Designing a nanobody against a DUF2116 zinc-ribbon protein

The target is a DUF2116 family Zn-ribbon domain-containing protein, or possibly one domain of it, from unclassified Candidatus Bathyarchaeota. The binder is a 122-residue nanobody, numbered sequentially rather than by an antibody scheme. All structures and binding effects here are model predictions, and experiments might show something different.

Target sequence: MAEAAGRWVKLRGYVCIVCGKKMWATRKPEFCVKCKSNVIRKTKEYRLACDNRACKHNSEGRYCKLKEPRIEGGECLSFEPREKK

Starting nanobody: QVQLQESGGGLVQAGGSLRLSCAASGNIIRDSIVGWYRQAPGKERELVAGIDEGGDPVYADSVKGRFTISRDNAKNTVYLQMNSLKPEDTAVYYCAVIDLDYGSDDYAKQYWGQGTQVTVSS

Structure prediction before any mutation:
Amino acid sequence: MAEAAGRWVKLRGYVCIVCGKKMWATRKPEFCVKCKSNVIRKTKEYRLACDNRACKHNSEGRYCKLKEPRIEGGECLSFEPREKK
Amino acid sequence: QVQLQESGGGLVQAGGSLRLSCAASGNIIRDSIVGWYRQAPGKERELVAGIDEGGDPVYADSVKGRFTISRDNAKNTVYLQMNSLKPEDTAVYYCAVIDLDYGSDDYAKQYWGQGTQVTVSS
Repeated sequence: MAEAAGRWVKLRGYVCIVCGKKMWATRKPEFCVKCKSNVIRKTKEYRLACDNRACKHNSEGRYCKLKEPRIEGGECLSFEPREKK
Repeated sequence: QVQLQESGGGLVQAGGSLRLSCAASGNIIRDSIVGWYRQAPGKERELVAGIDEGGDPVYADSVKGRFTISRDNAKNTVYLQMNSLKPEDTAVYYCAVIDLDYGSDDYAKQYWGQGTQVTVSS
């Protein structure tokens, strides 16, 4: 698996029709991560892949929760640091 | 607030047909994924048919060729045409709307109807 540090990859939304679980991936998932159904449909939504866990908008090191983060010159202008405990 | 109401259920002999309707109180049908599900006594609820935002259907293997899902956006209604009914099709049938706009990042919002009984006698 190639490391994509600093690279911005667009993920397509997918939804399990059985349970409503959303998934974000470059390819259609084979099974729902929640209920294991294989009835998965592509949605119209996209998210930006992002591994920067320091950003408050980051979801588990996988993607940005903002629908349209601003990226210029390889830098995310929408970055906001998480508060430290 | 979205409310869904199923109708068209009833008692029918094997080999017969029924048409179920799912009407919504809002404009939720037009741009949503809609599914028909059924639950027989003692069994888990299962997807019967679904239709996505673009009108592409999916069917459970057990109903392919017999059931047809369709959407009428002007009437804000989704239909399930059920032909060649079998006793195994006996269940409570539910419609549900999967709304991507009101859910979270983890789950679409699902709105469920109260169900309509379909009974197929031999």

In the starting design, the binder's I33, L47 and I98 gather around the target's I17, while its L47 and V58 meet the target's V39. The long CDR3 loop forms backbone hydrogen bonds with the target's G20, K22 and W24, and its D105 and D106 make salt bridges to the target's R47 and K21, respectively. Each trial edits the parent, meaning the best design so far, and is compared with it.

1. What does I33R do in CDR1, where the isoleucine rests against the target's I17? Result: The variant is a much poorer predicted binder and is dropped. It cannot be placed reliably on the target. A long, charged arginine probably suits this nonpolar contact badly.

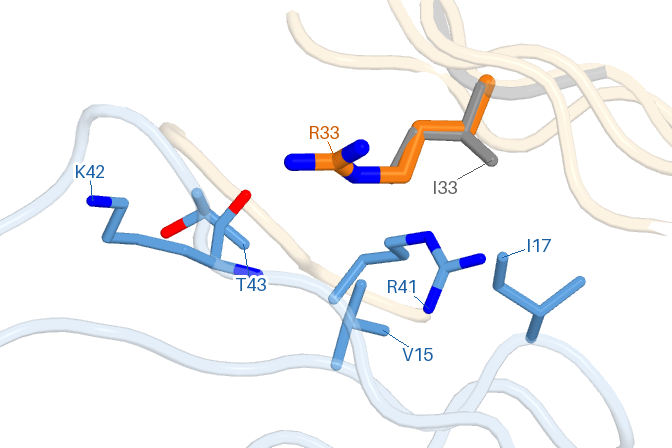
I33R overlaid on the parent's pose near target V15, I17 and R41, with the old side chain gray, the new one orange and target residues blue. These views use one predicted model apiece and draw its polar contacts as dashes; a bond that most other predictions lack is treated as absent in the text.

2. How does D105Y/A108L fare in CDR3? D105 bonds to the target's W24 and R47, and A108 pairs backbone to backbone with its G20. Result: The pair is predicted to be harmful and is dropped. No dependable pose emerges. Lost charge or added bulk could be responsible, and the edits cannot be separated.

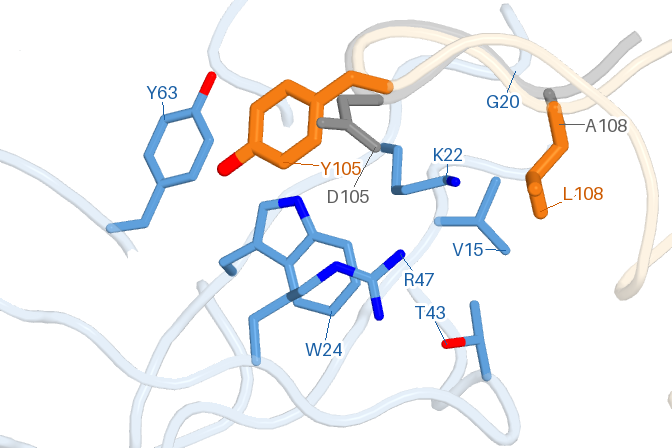
D105Y/A108L with target G20, W24 and R47.

3. What follows from I98Q/Y107A in CDR3, where I98 touches the target's I17 and Y107 lies across its G20 and K21? Result: This is a poorer predicted binder, so the parent stays. Its position on the target is uncertain. Both edits remove nonpolar surface, which may be the cause.

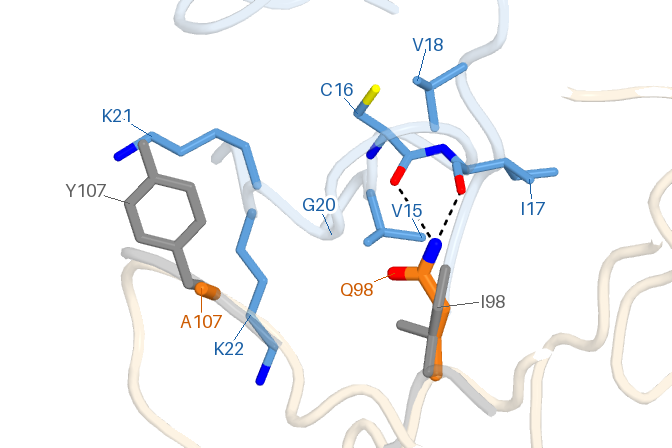
I98Q/Y107A with target I17, G20 and K21.

4. What happens with valines along CDR3, in D106V/A108V/Q110V? D106 bonds to the target's K21 and K22, A108 bonds to its G20, and Q110 grazes its V18 to G20. Result: The set is predicted to be harmful and is discarded. No clear binding arrangement appears. Valine cannot replace the salt bridge and may crowd the paired backbones.

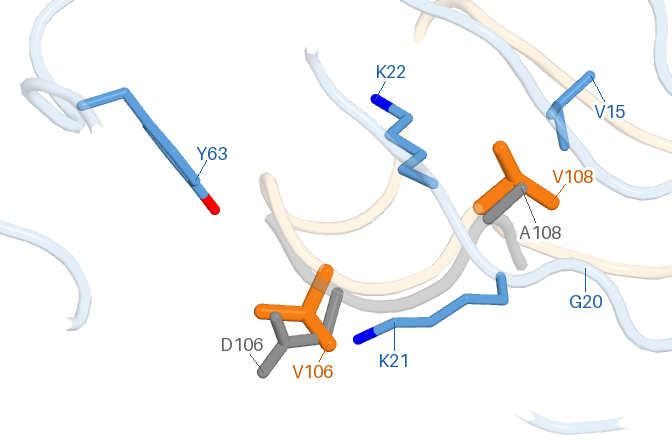
D106V/A108V with target G20, K21 and K22.

5. How does L100K affect CDR3, where the leucine touches the target's V15 and T43 and its backbone bonds to K22? Result: The edit is predicted to be harmless but brings no clear gain, so it is not kept. Lysine loses the target's V15 while holding T43 and K22. Its long carbon stem probably substitutes for part of the leucine.

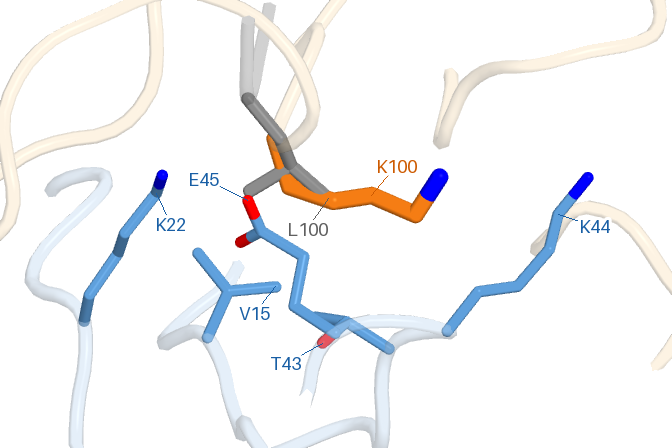
L100K with target V15, K22 and T43.

6. What comes of I33F/L100P/A108R, at the positions meeting the target's I17, V15/K22/T43 and G20, respectively? Result: A far poorer predicted binder emerges and is set aside. Its pose is unresolved. Proline lacks a backbone NH for hydrogen bonding, and the other edits add bulk, so any of them could contribute.

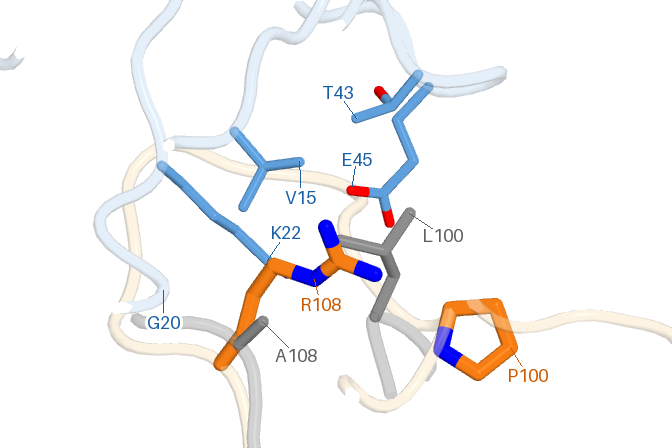
L100P/A108R overlaid on the parent's pose near target V15, G20, K22 and T43.

7. How does E53D/P57L/L100K compare? In CDR2, E53 leans on the target's K44 and P57 brushes its R41, while L100 in CDR3 meets its V15, K22 and T43. Result: This is a better predicted binder and becomes the parent. D53 and L57 make no lasting contact, and K100 touches the target's V15 and T43. The binder's Y37 and D105 gain contacts with the target's V18 and Y63, respectively. Since L100K alone changed little, the CDR2 edits or the combination probably matter, perhaps by shifting the fit.

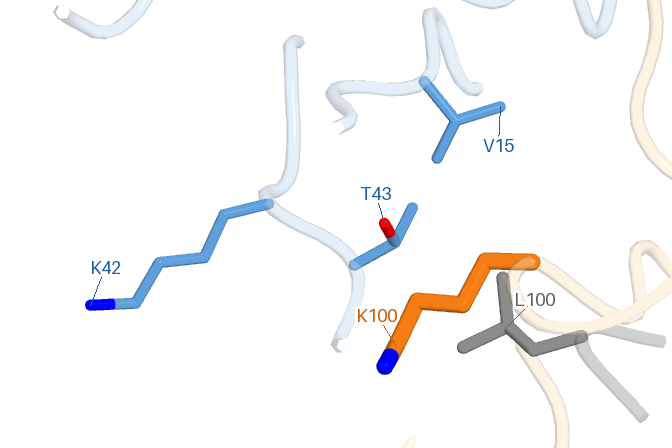
L100K near target V15, K42 and T43, with the earlier binder overlaid on the variant's pose.

8. What does A108V do alone, where the backbone pairs with the target's G20? Result: The edit is predicted to be very harmful and is dropped. The variant has no trustworthy pose. Closely paired backbones may leave little room beyond a methyl group, which also fits the earlier variants with leucine, valine or arginine here.

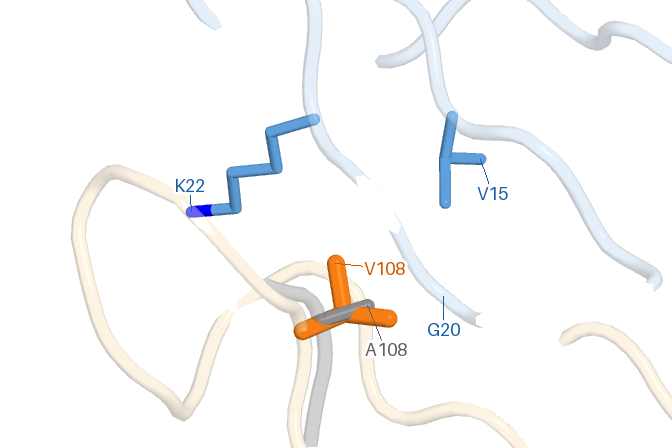
A108V with target V15, G20 and K22.

9. What is the effect of S104R in CDR3, where serine's backbone bonds to the target's K22? Result: It is predicted to be helpful and is carried forward. Arginine keeps that bond. The binder's G103 gains a backbone bond to the target's R47, and D105 settles against the target's W24 and hydrogen-bonds to its Y63. The salt bridges from D105 and D106 disappear, as does Y107's contact with the target's K34. The benefit seems to come from reseating the loop, since arginine gains no partner itself.

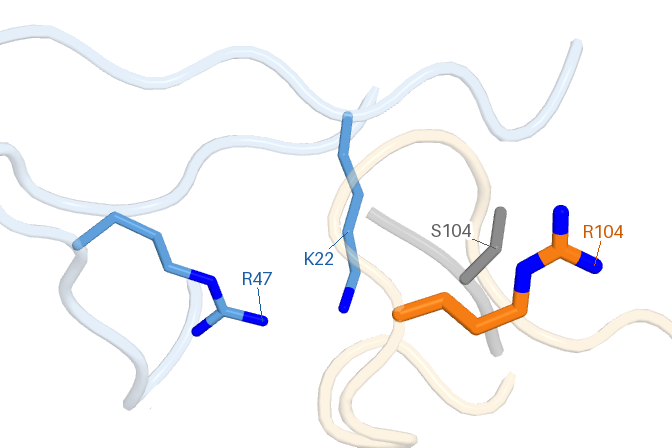
S104R with target K22 and R47.

10. How does D101E/Y107T fare? D101 touches the target's K44 and bonds to its backbone, close to its like-charged E45, while Y107 covers its G20 and K21. Result: The variant is a much poorer predicted binder and is dropped. E101 keeps those contacts and adds the target's T43, but T107 only skims its G20 and K22. The binder's K100 gains a bond to the target's K42, while G103 loses its bond to R47. Losing the ring is a plausible cause, though the longer acid may also matter.

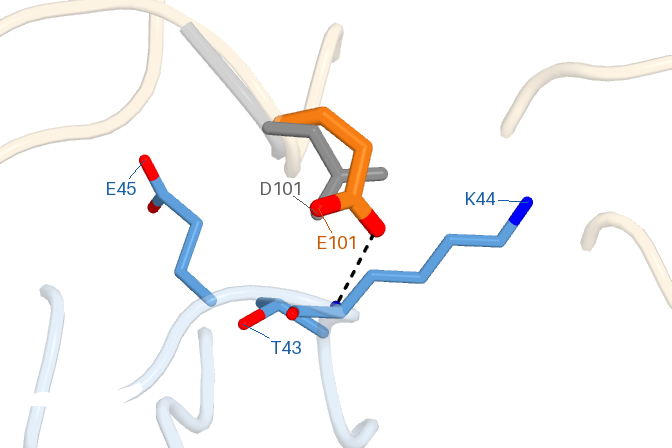
D101E with target T43, K44 and E45.

11. What about D101Y/D105Y/Y107R, at the positions contacting the target's K44, W24/Y63/K65 and G20/K21, respectively? Result: Together they are predicted to be strongly harmful, and the parent stands. No reliable complex forms in the model. Removing acids and adding arginine probably suits this lysine-rich surface poorly.

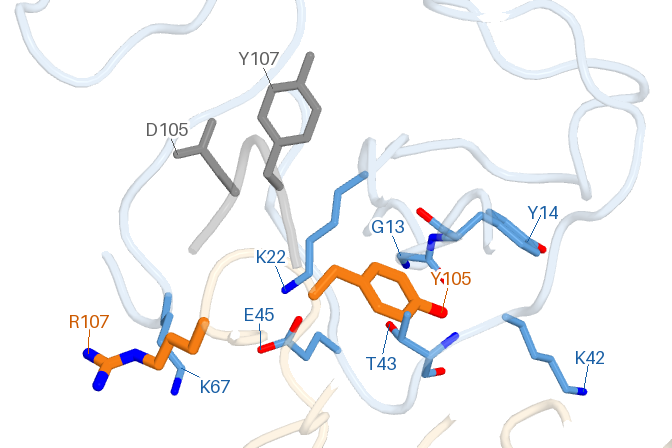
D105Y/Y107R overlaid on the parent's pose near target K22, K42, T43 and E45.

12. What does I98F do where isoleucine meets the target's I17? Result: It gives a far poorer predicted binder and is not kept. The ring touches the target's V15, I17 and G20, and the binder's D52 reaches the target's R41. These added contacts do not explain the loss, though the ring may strain the fit.

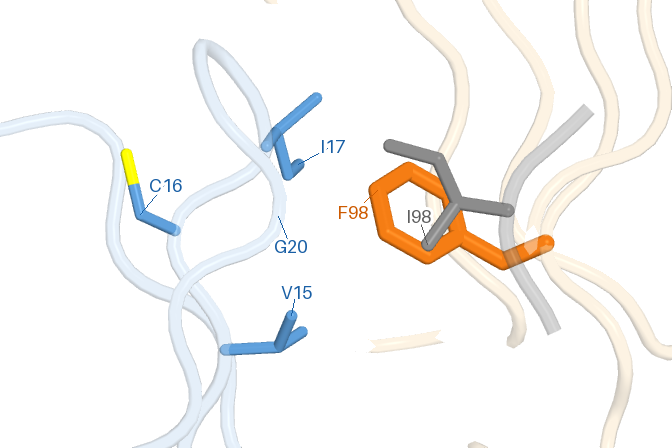
I98F with target V15, I17 and G20.

13. How does D105I fare, given that aspartate bonds to the target's W24 and Y63 and lies against its K65? Result: The edit is predicted to be very harmful and is discarded. The binder's placement becomes uncertain. Isoleucine has neither the charge nor the side-chain hydrogen bonding of aspartate, suggesting that a small acid matters here.

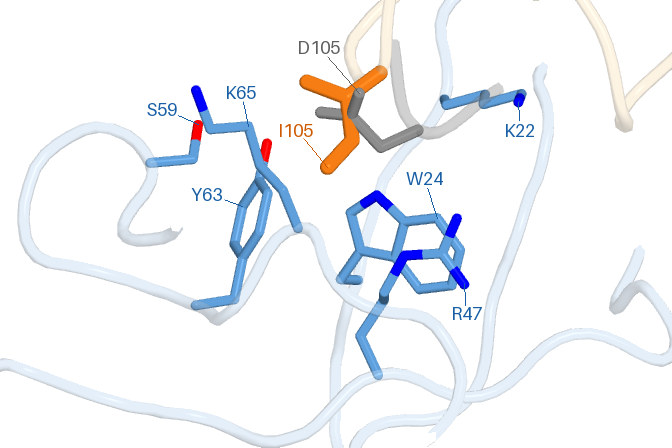
D105I with target W24, R47, Y63 and K65.

14. What follows from V58M/G103R/D105V? V58 in CDR2 touches the target's V39, G103's backbone bonds to its E45 and R47, and D105 meets its W24, Y63 and K65. Result: This much poorer predicted binder is dropped. No convincing pose is found. Valine at 105 resembles the previous isoleucine, and arginine may restrict the loop's shape, but no edit is isolated.

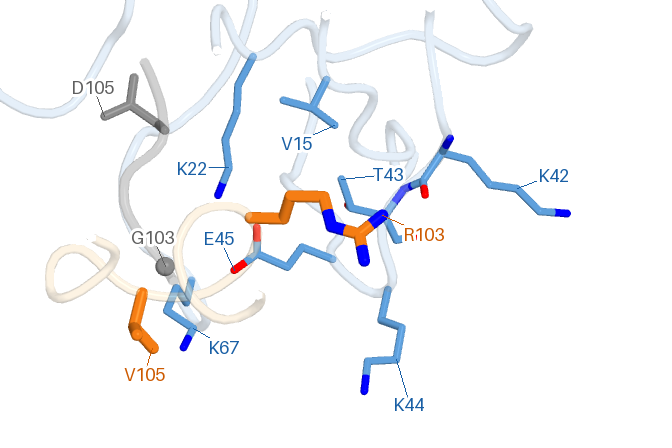
G103R/D105V overlaid on the parent's pose near target K22, K44 and E45.

15. How does Y102D/Q110T affect CDR3, where Y102 lightly contacts the target's K22 and E45, and Q110 bonds to its C19 backbone? Result: The pair is predicted to be helpful, giving a new parent. D102 makes a salt bridge to the target's K22 and a backbone bond to its E45, despite their like charges. T110 has no persistent contact. The binder's D53 now pairs with the target's K44 and A108 touches its K22, while K100 loses its contact with the target's V15. The new charge pairs may explain the gain, though neither edit is tested alone.

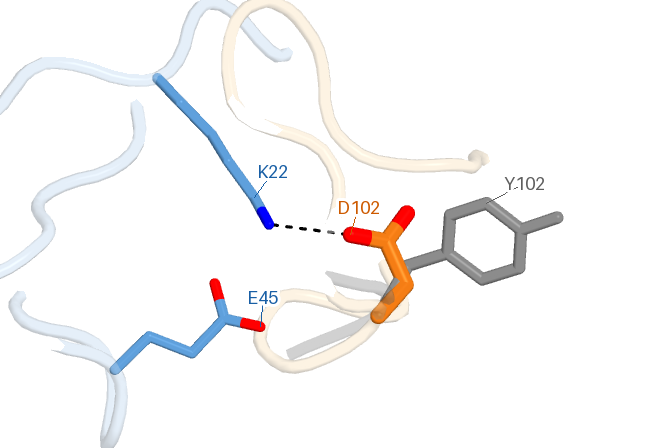
Y102D with target K22 and E45.

16. What happens with D53S/D101E/R104K? D53 forms a salt bridge with the target's K44, D101 contacts its K44 and E45, and R104's backbone bonds to its K22. Result: The set is predicted to be strongly harmful and is dropped. S53 loses the salt bridge, while E101 and K104 keep their hydrogen bonds. The binder's D102 loses its bond to the target's E45. The missing bridge may matter, but D101E also appeared in trial 10, so blame remains uncertain.

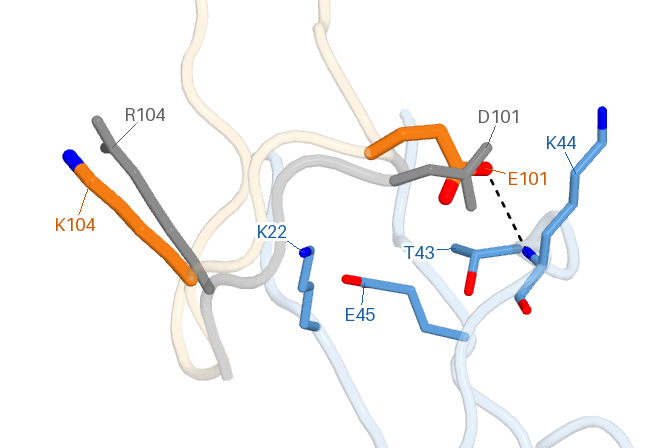
D101E/R104K with target K22, K44 and E45.

The best design comes from trial 15 and carries E53D/P57L/L100K/Y102D/S104R/Q110T. It is a far better predicted binder than the start, with moderate confidence in its modelled interface.

Final nanobody: QVQLQESGGGLVQAGGSLRLSCAASGNIIRDSIVGWYRQAPGKERELVAGIDDGGDLVYADSVKGRFTISRDNAKNTVYLQMNSLKPEDTAVYYCAVIDKDDGRDDYAKTYWGQGTQVTVSS

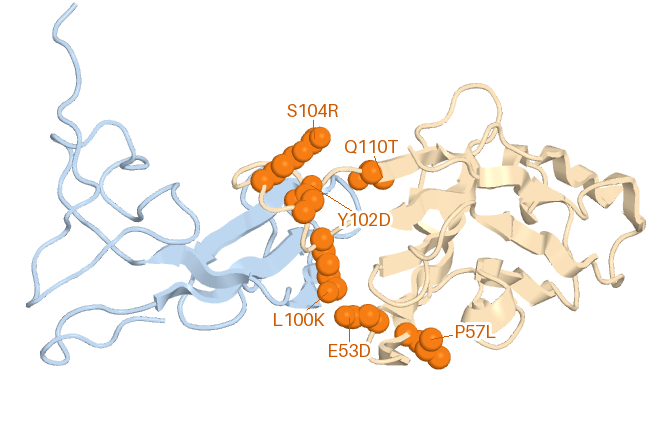
The final complex, with the target pale blue, the binder pale orange and side chains that differ from the start shown as orange spheres.

For this target, the predictions favor aliphatic side chains around its I17 and V39, supplied by the binder's I33, L47, V58 and I98. They also favor a CDR3 whose backbone bonds along the target's G20, K22, W24 and E45, with a small alanine at binder position 108 and arginine over serine at 104. Aspartates suit the basic surroundings: the binder's D52, D53 and D102 pair with the target's R41, K44 and K22, respectively, and D105 bonds to its Y63. Binder position 100 accepts leucine or lysine.

The clearest things to avoid are arginine at binder position 33, phenylalanine at 98, a nonpolar replacement at 105 and added bulk at 108. Keeping the binder's D101 and Y107 also looks prudent, although that evidence comes only from combined edits.